Student: The target is a bacterial protein containing a CMP/dCMP-type deaminase domain, and the binder is a nanobody, numbered sequentially along its chain.

Target: MAIVQGDPLYIEDQDKFFMSVAKTFATGSSHPIVPGGCILVRDRDIIGSGRSVLASCRVEVDCVAHCIASAAKNGTPTTGAVLYTTRYPFSAAVFQLHVLGLRKIVVLAHDWEAYYKDEFRRAARLARELAISIEPLFLDEDERFQTNTQAPRFDEKEKQFHDKDLYTALPAEEEQFPIERYIEHDDEPKKPDSDI

Starting nanobody: QVQLVESGGGLVQVGGSLRLSCVVSGSNFRFYPVGWYRQAPGKRREMVADINPLDSTNYAGSVKGRFTISRDNAKKTSYLQMNNVKPEDTGVYYCRLASTSSYWGQGTQVTVSS

The two are predicted to dock like this:
Amino acid sequence: MAIVQGDPLYIEDQDKFFMSVAKTFATGSSHPIVPGGCILVRDRDIIGSGRSVLASCRVEVDCVAHCIASAAKNGTPTTGAVLYTTRYPFSAAVFQLHVLGLRKIVVLAHDWEAYYKDEFRRAARLARELAISIEPLFLDEDERFQTNTQAPRFDEKEKQFHDKDLYTALPAEEEQFPIERYIEHDDEPKKPDSDI
Amino acid sequence: QVQLVESGGGLVQVGGSLRLSCVVSGSNFRFYPVGWYRQAPGKRREMVADINPLDSTNYAGSVKGRFTISRDNAKKTSYLQMNNVKPEDTGVYYCRLASTSSYWGQGTQVTVSS
Repeated sequence: MAIVQGDPLYIEDQDKFFMSVAKTFATGSSHPIVPGGCILVRDRDIIGSGRSVLASCRVEVDCVAHCIASAAKNGTPTTGAVLYTTRYPFSAAVFQLHVLGLRKIVVLAHDWEAYYKDEFRRAARLARELAISIEPLFLDEDERFQTNTQAPRFDEKEKQFHDKDLYTALPAEEEQFPIERYIEHDDEPKKPDSDI
Repeated sequence: QVQLVESGGGLVQVGGSLRLSCVVSGSNFRFYPVGWYRQAPGKRREMVADINPLDSTNYAGSVKGRFTISRDNAKKTSYLQMNNVKPEDTGVYYCRLASTSSYWGQGTQVTVSS
């Protein structure tokens, strides 16, 4: 096989490189239904990785939650990081990423399971409210991600959906955001000094 | 910033064994692919072996079955175990950390004597 131009010294598209690493972690996923992988990148360095896991005791961990834990274990600040993910994020993950100081998510775009339609649309709406961009990365068909797990529910032909409104750029004018007005923090000191 | 230091090169007899090490600093090593390359006098640098963050490996056909690449994320080190060496294995061996750009070490000389 010919080495693609970028294998040793090629850096034409940083998003493609980082997504290739996220795809690598997805191949290690044990999740039979929603196998996925992701990484967090800050200052062009990977600071955390995750893959969806179904542990032997039937504990499910999505790849974003795993990735956040990985970054915490690594001890690296997350503010200004970008998430690269092979799976569209859940709304809880979008909120967690907001708290961590992210403004950008890059998703490996494909048709999604219709089972998640309302949840993914909720996540997209939340991301817009929090001024987090969810940007698609499209593959050539030959580069399409392939999982190494069984997916019995998906063998039952659950319908897929596509919705371009899952993907958006930040609006040109963004205001301080309403989620902070609607979220009350236990023991929060008054405003000037403390979100910690 | 990112630095790679190879060691373990030297003189080895045909059929012998040698172990190269590459210590990486200044990066989150565990998340990146690592590779070993070599350059013989008058020839282009060629891939020898690489290993991804999940320990999946690839080898050049000329070394498959004789060389083994590994990594130790706790020590930020990649190893190249060279067994049953041949005269054509002579050259300077470089390790590489693959990122949006590549980082290279200074190289370590391996000389196979008859």

Where does it sit?

Tutor: Against a target helix bearing Q14, F17, F18, T24 and F25, and a strand running from D45 to S49. The nanobody's CDR1 lies along the strand, while CDR2 and CDR3 meet the helix. Every structure and verdict on binding here comes from computation, with no measurement behind it.

Student: What does N28->V + P53->I do?

Tutor: The calculation strongly disfavors it, and finds no reliable pose. In the start, binder N28 in CDR1 hydrogen-bonds to target D45 and the I46 backbone, while P53 in CDR2 rests on target F25. Valine's side chain cannot make those bonds, a plausible cost, though either substitution could be responsible.

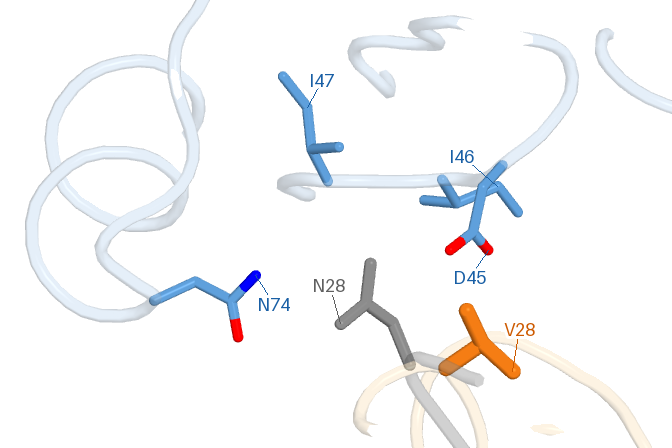
N28->V overlaid on the starting pose near target D45 and I46, with the old side chain gray, the new orange and target residues blue. In every panel, a dashed line is a polar contact in that particular model; the discussion ignores those that don't recur across predictions.

Student: And T100->P + S101->T, in CDR3?

Tutor: This candidate is favored and becomes the current lead. Proline keeps threonine's contacts with target Q14, F17 and F18, and may suit the aromatic rings better. Binder T101 adds a hydrogen bond to target R44, and W104 reaches target L9. The credit cannot be divided.

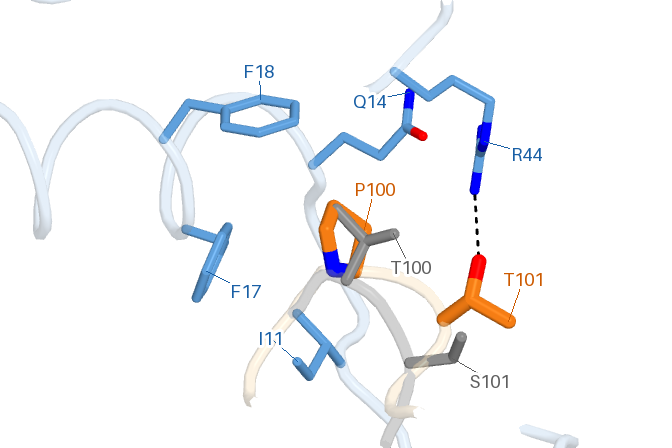
T100->P + S101->T with target Q14, F17, F18 and R44.

Student: How does Y32->F + S99->I fare?

Tutor: It is heavily disfavored, with no dependable pose. Binder Y32 in CDR1 lies against target F17 and I46 and hydrogen-bonds to D45 and the I46 backbone. Phenylalanine keeps the ring but lacks the hydroxyl. Isoleucine might also crowd target F17, which binder S99 touches.

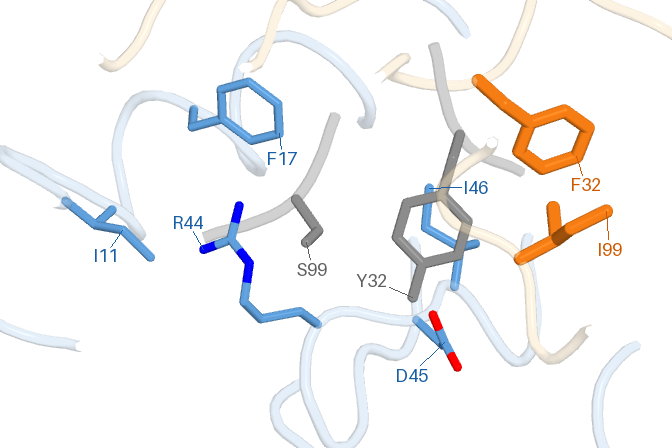
Y32->F + S99->I with target F17, D45 and I46.

Student: What about S27->L + P100->W?

Tutor: The calculation favors the pair, making it the current lead. Tryptophan covers target Q14, F17 and F18 and extends to R44, so its broad ring probably fits this surface well. Binder L27, like the serine, only grazes target D45. Binder N28 gains a backbone hydrogen bond to D45, while W104 leaves target L9. Neither substitution is tested alone.

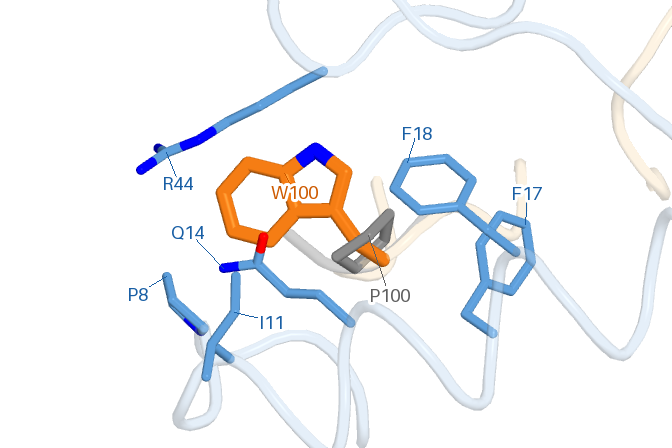
P100->W with target Q14, F17, F18 and R44.

Student: Suppose we take L27->I + F31->L?

Tutor: That is strongly disfavored, and its placement is uncertain. In the lead, binder L27 hardly meets the target, whereas F31 in CDR1 spans the target strand from I46 to S49. That makes the lost ring the likelier cause.

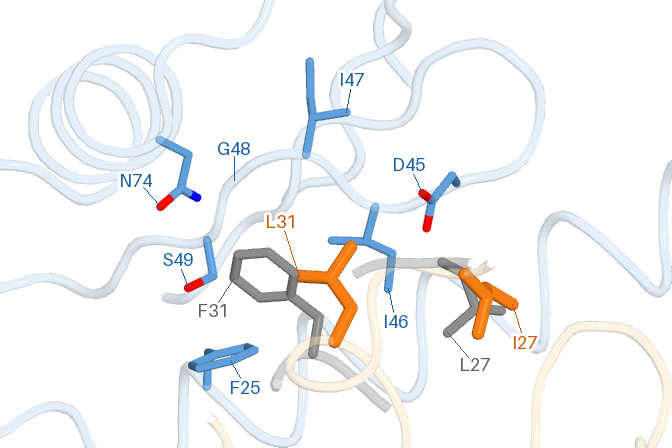
L27->I + F31->L overlaid on the lead's pose, with target D45 and I46 through S49.

Student: And F31->L alone?

Tutor: Also strongly disfavored, so this substitution is enough to do the damage. Leucine retains only target I46, losing I47, G48 and S49. A flat ring apparently covers the strand as a smaller, branched group cannot. A new hydrogen bond from binder R96 to the target L9 backbone does not compensate.

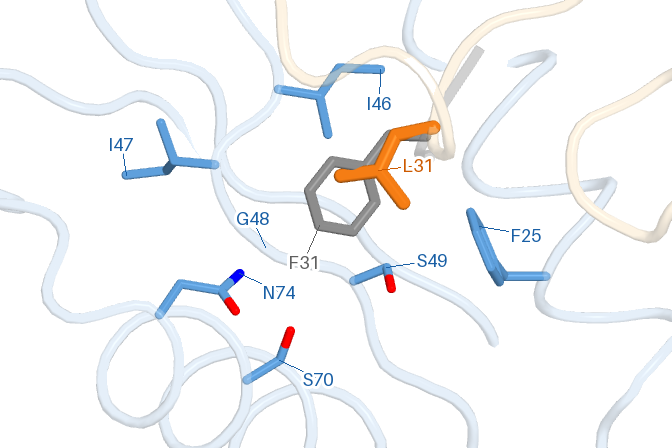
F31->L with target I46, I47, G48 and S49.

Student: What happens with S99->V + T101->F?

Tutor: The calculation disfavors it sharply and settles on no trustworthy pose. Binder S99 touches target F17, while T101 has no stable contact in the current lead. A branched side chain at 99 may fit poorly, but the phenylalanine could also be at fault.

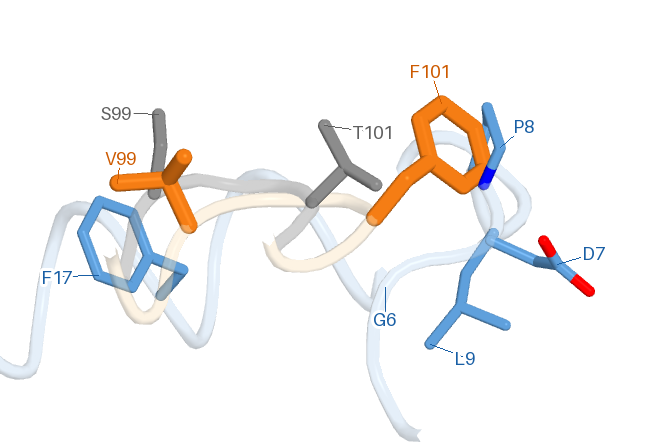
S99->V + T101->F overlaid on the lead's pose, with target D7, L9 and F17.

Student: How about L27->P + A98->L?

Tutor: It is disfavored. Leucine at CDR3 position 98 only brushes target L9 and F17, little more than alanine did. Binder P27 grazes target N74 instead of D45, and N28 and F31 also reach N74. Binder N28 loses its backbone bond to D45, and R30 nears the like-charged target K73. CDR1 seems less well seated.

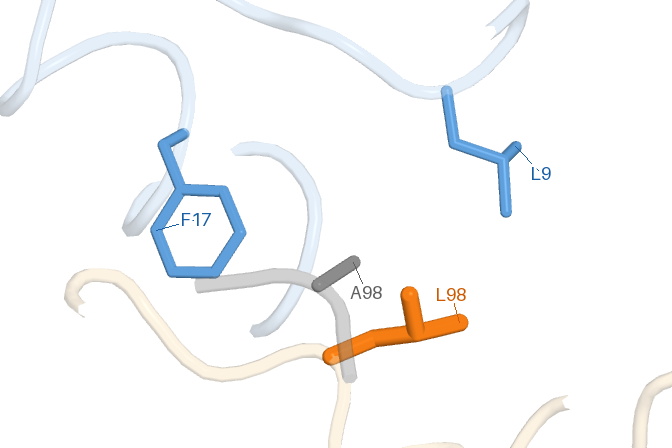
A98->L with target L9 and F17.

Student: What of L54->F + T101->R?

Tutor: This candidate is disfavored by a wide margin. Phenylalanine in CDR2 touches target T24 and F25 as leucine did, and arginine finds no lasting partner. The pose shifts and binder P53 loses F25, perhaps to accommodate the ring, though the contacts leave the size of the drop unexplained.

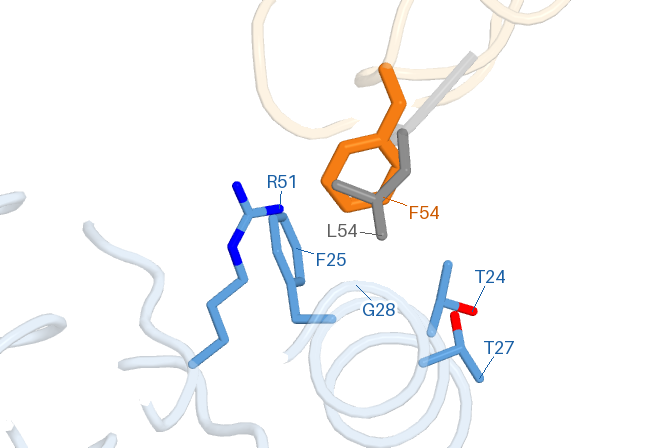
L54->F with target T24 and F25.

Student: And L54->K + A98->M?

Tutor: Heavily disfavored, without a credible pose. Lysine would bring a charge to where binder L54 meets target T24 and F25, and methionine adds bulk where A98 skims target F17. Either could be the problem.

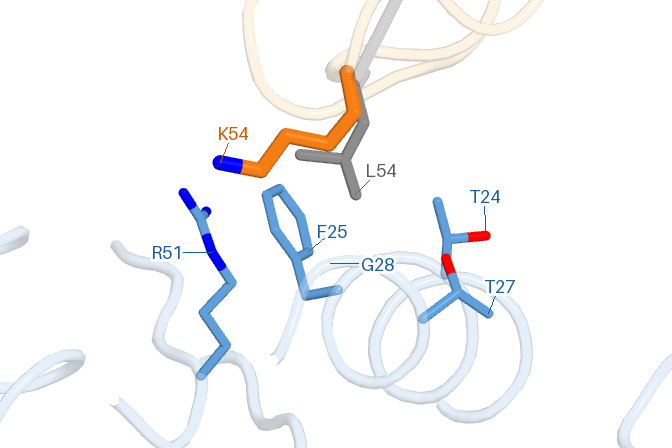
L54->K overlaid on the lead's pose, with target T24 and F25.

Student: What does R96->K do?

Tutor: It is favored by the calculation and becomes the current lead. Arginine at this CDR3 position had no consistent contact, but lysine lies against target D7 and L9 and forms a salt bridge with D7. Binder framework residue Y37 now touches both and hydrogen-bonds to D7, although binder L54 loses target T24 and S99 loses F17. The charge is unchanged, so lysine's slimmer end probably lets this target loop settle closer.

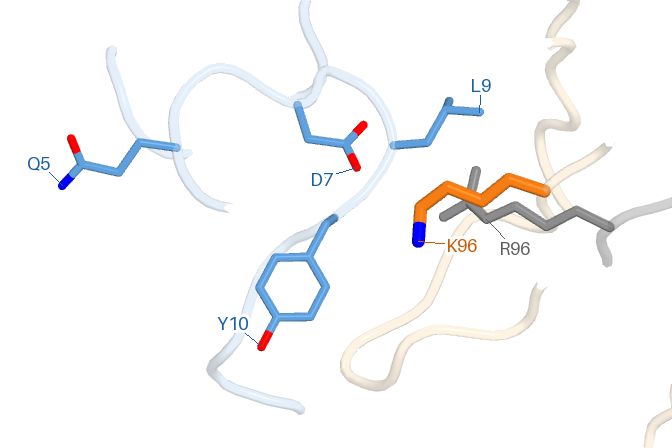
R96->K with target D7, L9 and Y10.

Student: What about L27->F + Y32->G?

Tutor: The calculation strongly disfavors it and cannot place the nanobody with confidence. Binder L27 now rests on target D45, where a ring might fit differently. Glycine seems the greater loss, removing the Y32 side chain that links the target's helix at F17 to its strand at D45 and I46.

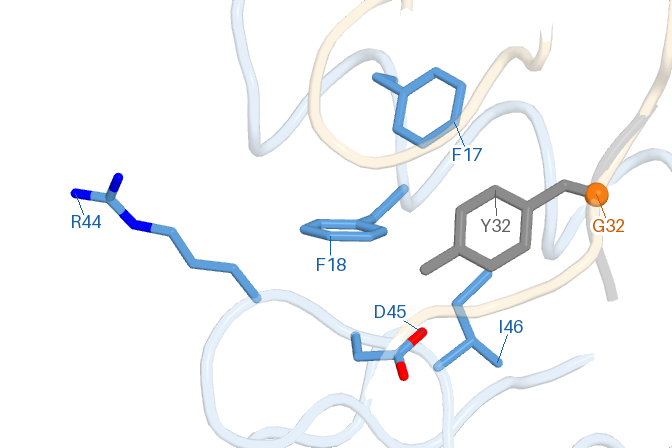
Y32->G overlaid on the lead's pose, with target F17, D45 and I46.

Student: How does K96->P + L97->V come out?

Tutor: Sharply disfavored. Proline gives up the salt bridge to target D7 and scarcely reaches L9, while valine loses leucine's faint touch on L9. Binder Y37 and D50 also lose packing against that loop. This fits a role for lysine as an anchor, though proline may distort the backbone too.

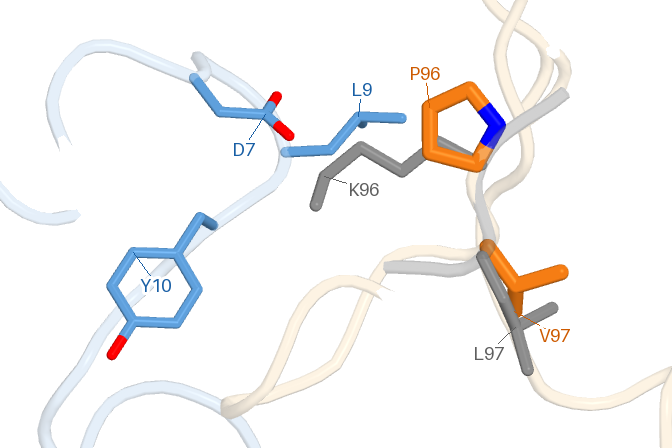
K96->P + L97->V with target D7, L9 and Y10.

Student: And D50->L + S56->Y, in CDR2?

Tutor: The calculation is essentially neutral, so the current lead stays. Leucine touches target L9 as aspartate did, tyrosine reaches target N148 where serine had no steady partner, and binder M47 meets target P8. Binder K96 loses L9, however. Added contacts need not improve predicted binding.

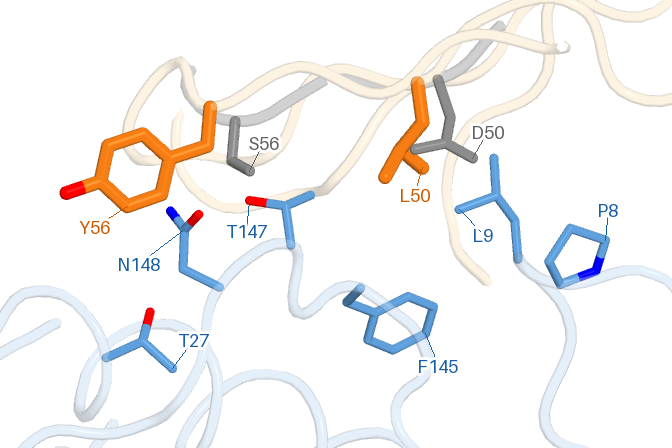
D50->L + S56->Y with target P8, L9 and N148.

Student: What about A98->L + T101->Q?

Tutor: That one is disfavored. Binder A98 now nestles against target L9 and F17, but leucine merely skims F17. Glutamine loses threonine's light touch on target Y10. Binder Y37 and K96 come away from L9, and S99 loses its backbone hydrogen bond to it. Bulk at 98 may displace the target loop.

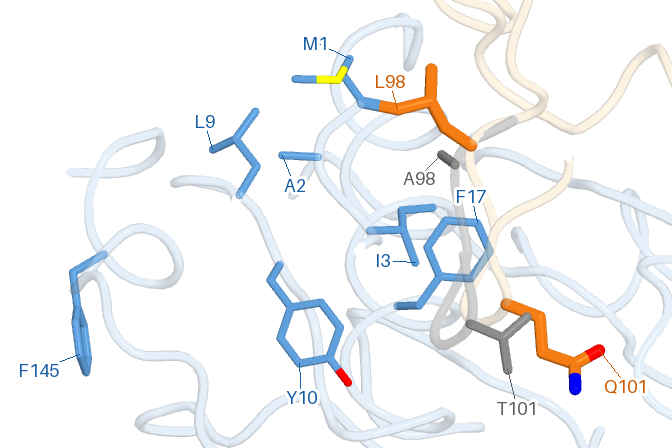
A98->L + T101->Q with target L9, Y10 and F17.

Student: What if we restore starting residues with L27->S + W100->T?

Tutor: The reversal is strongly disfavored. Serine only grazes target D45, and threonine keeps target Q14, F17 and F18 but loses R44. Binder Y37 also parts from target D7 and L9, though R30 gains a hydrogen bond to target N74. The larger pair apparently helps seat the whole interface.

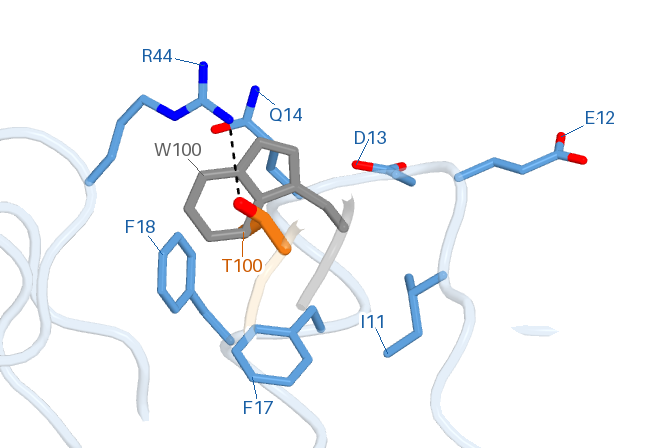
W100->T with target Q14, F17, F18 and R44.

Student: And P33->G + S99->I?

Tutor: The calculation disfavors it heavily, leaving the pose unresolved. Binder P33 barely reaches target L9, but glycine could loosen CDR1. Binder S99 makes backbone-to-backbone hydrogen bonds with target L9 and I11. Isoleucine has the same backbone groups, so any harm from it probably reflects bulk or conformation.

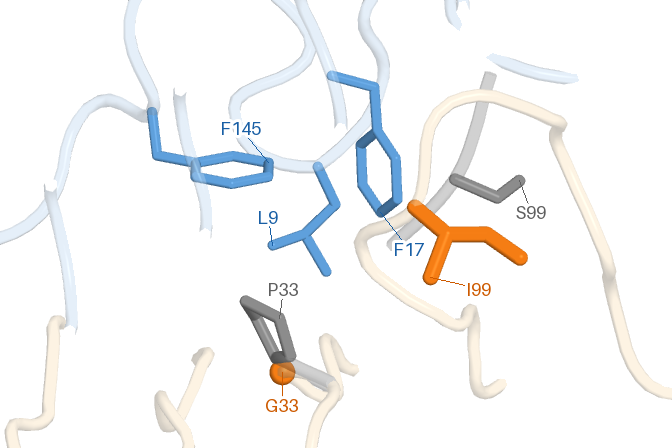
P33->G + S99->I overlaid on the lead's pose, with target L9 and F17.

Student: How does N28->I + A98->F do?

Tutor: It is strongly disfavored, with no convincing pose. Isoleucine removes binder N28's side-chain hydrogen bonding at target D45 and I46, and phenylalanine may overfill alanine's place beside target L9 and F17. Their effects cannot be separated.

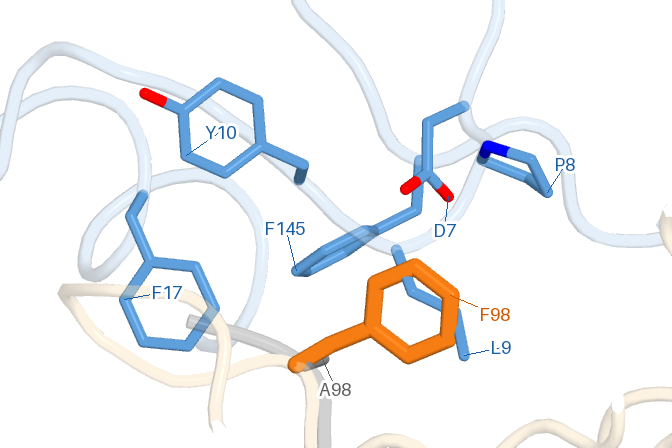
A98->F overlaid on the lead's pose, with target L9 and F17.

Student: Which candidate is best overall?

Tutor: The one carrying S27->L + R96->K + T100->W + S101->T. The calculation favors it greatly over the start and models its interface with confidence.

Final nanobody: QVQLVESGGGLVQVGGSLRLSCVVSGLNFRFYPVGWYRQAPGKRREMVADINPLDSTNYAGSVKGRFTISRDNAKKTSYLQMNNVKPEDTGVYYCKLASWTSYWGQGTQVTVSS

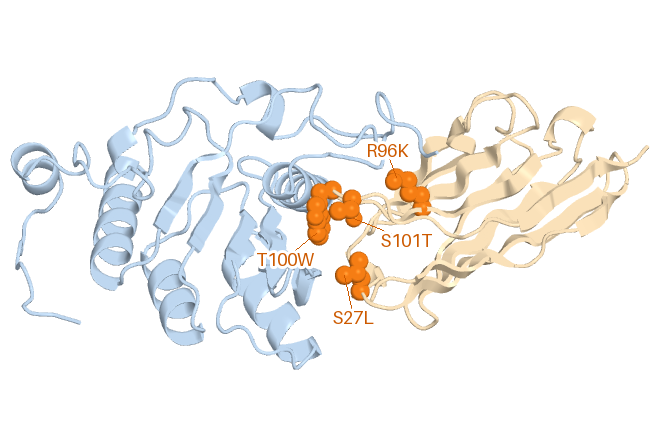
The final complex, with the target pale blue, the nanobody pale orange and side chains that differ from the start as orange spheres.

Student: So what does this target want from a binder?

Tutor: Along the target strand, the predictions favor binder F31's flat ring, hydrogen-bonding N28 and Y32 at target D45 and I46, and L27 beside D45. On the helix, they favor a broad W100 over target Q14, F17 and F18, reaching R44, with P53 and L54 against F25. At the target's D7 to I11 loop, they favor lysine at 96, supported by Y37, and small residues at 98 and 99, where the backbone pairs with the target's.

They argue against leucine at 31, arginine or proline at 96, bulk at 98, branching at 99, and removing the polar groups at 28 and 32. Only F31->L and R96->K are isolated, so the other preferences are inferences from paired substitutions.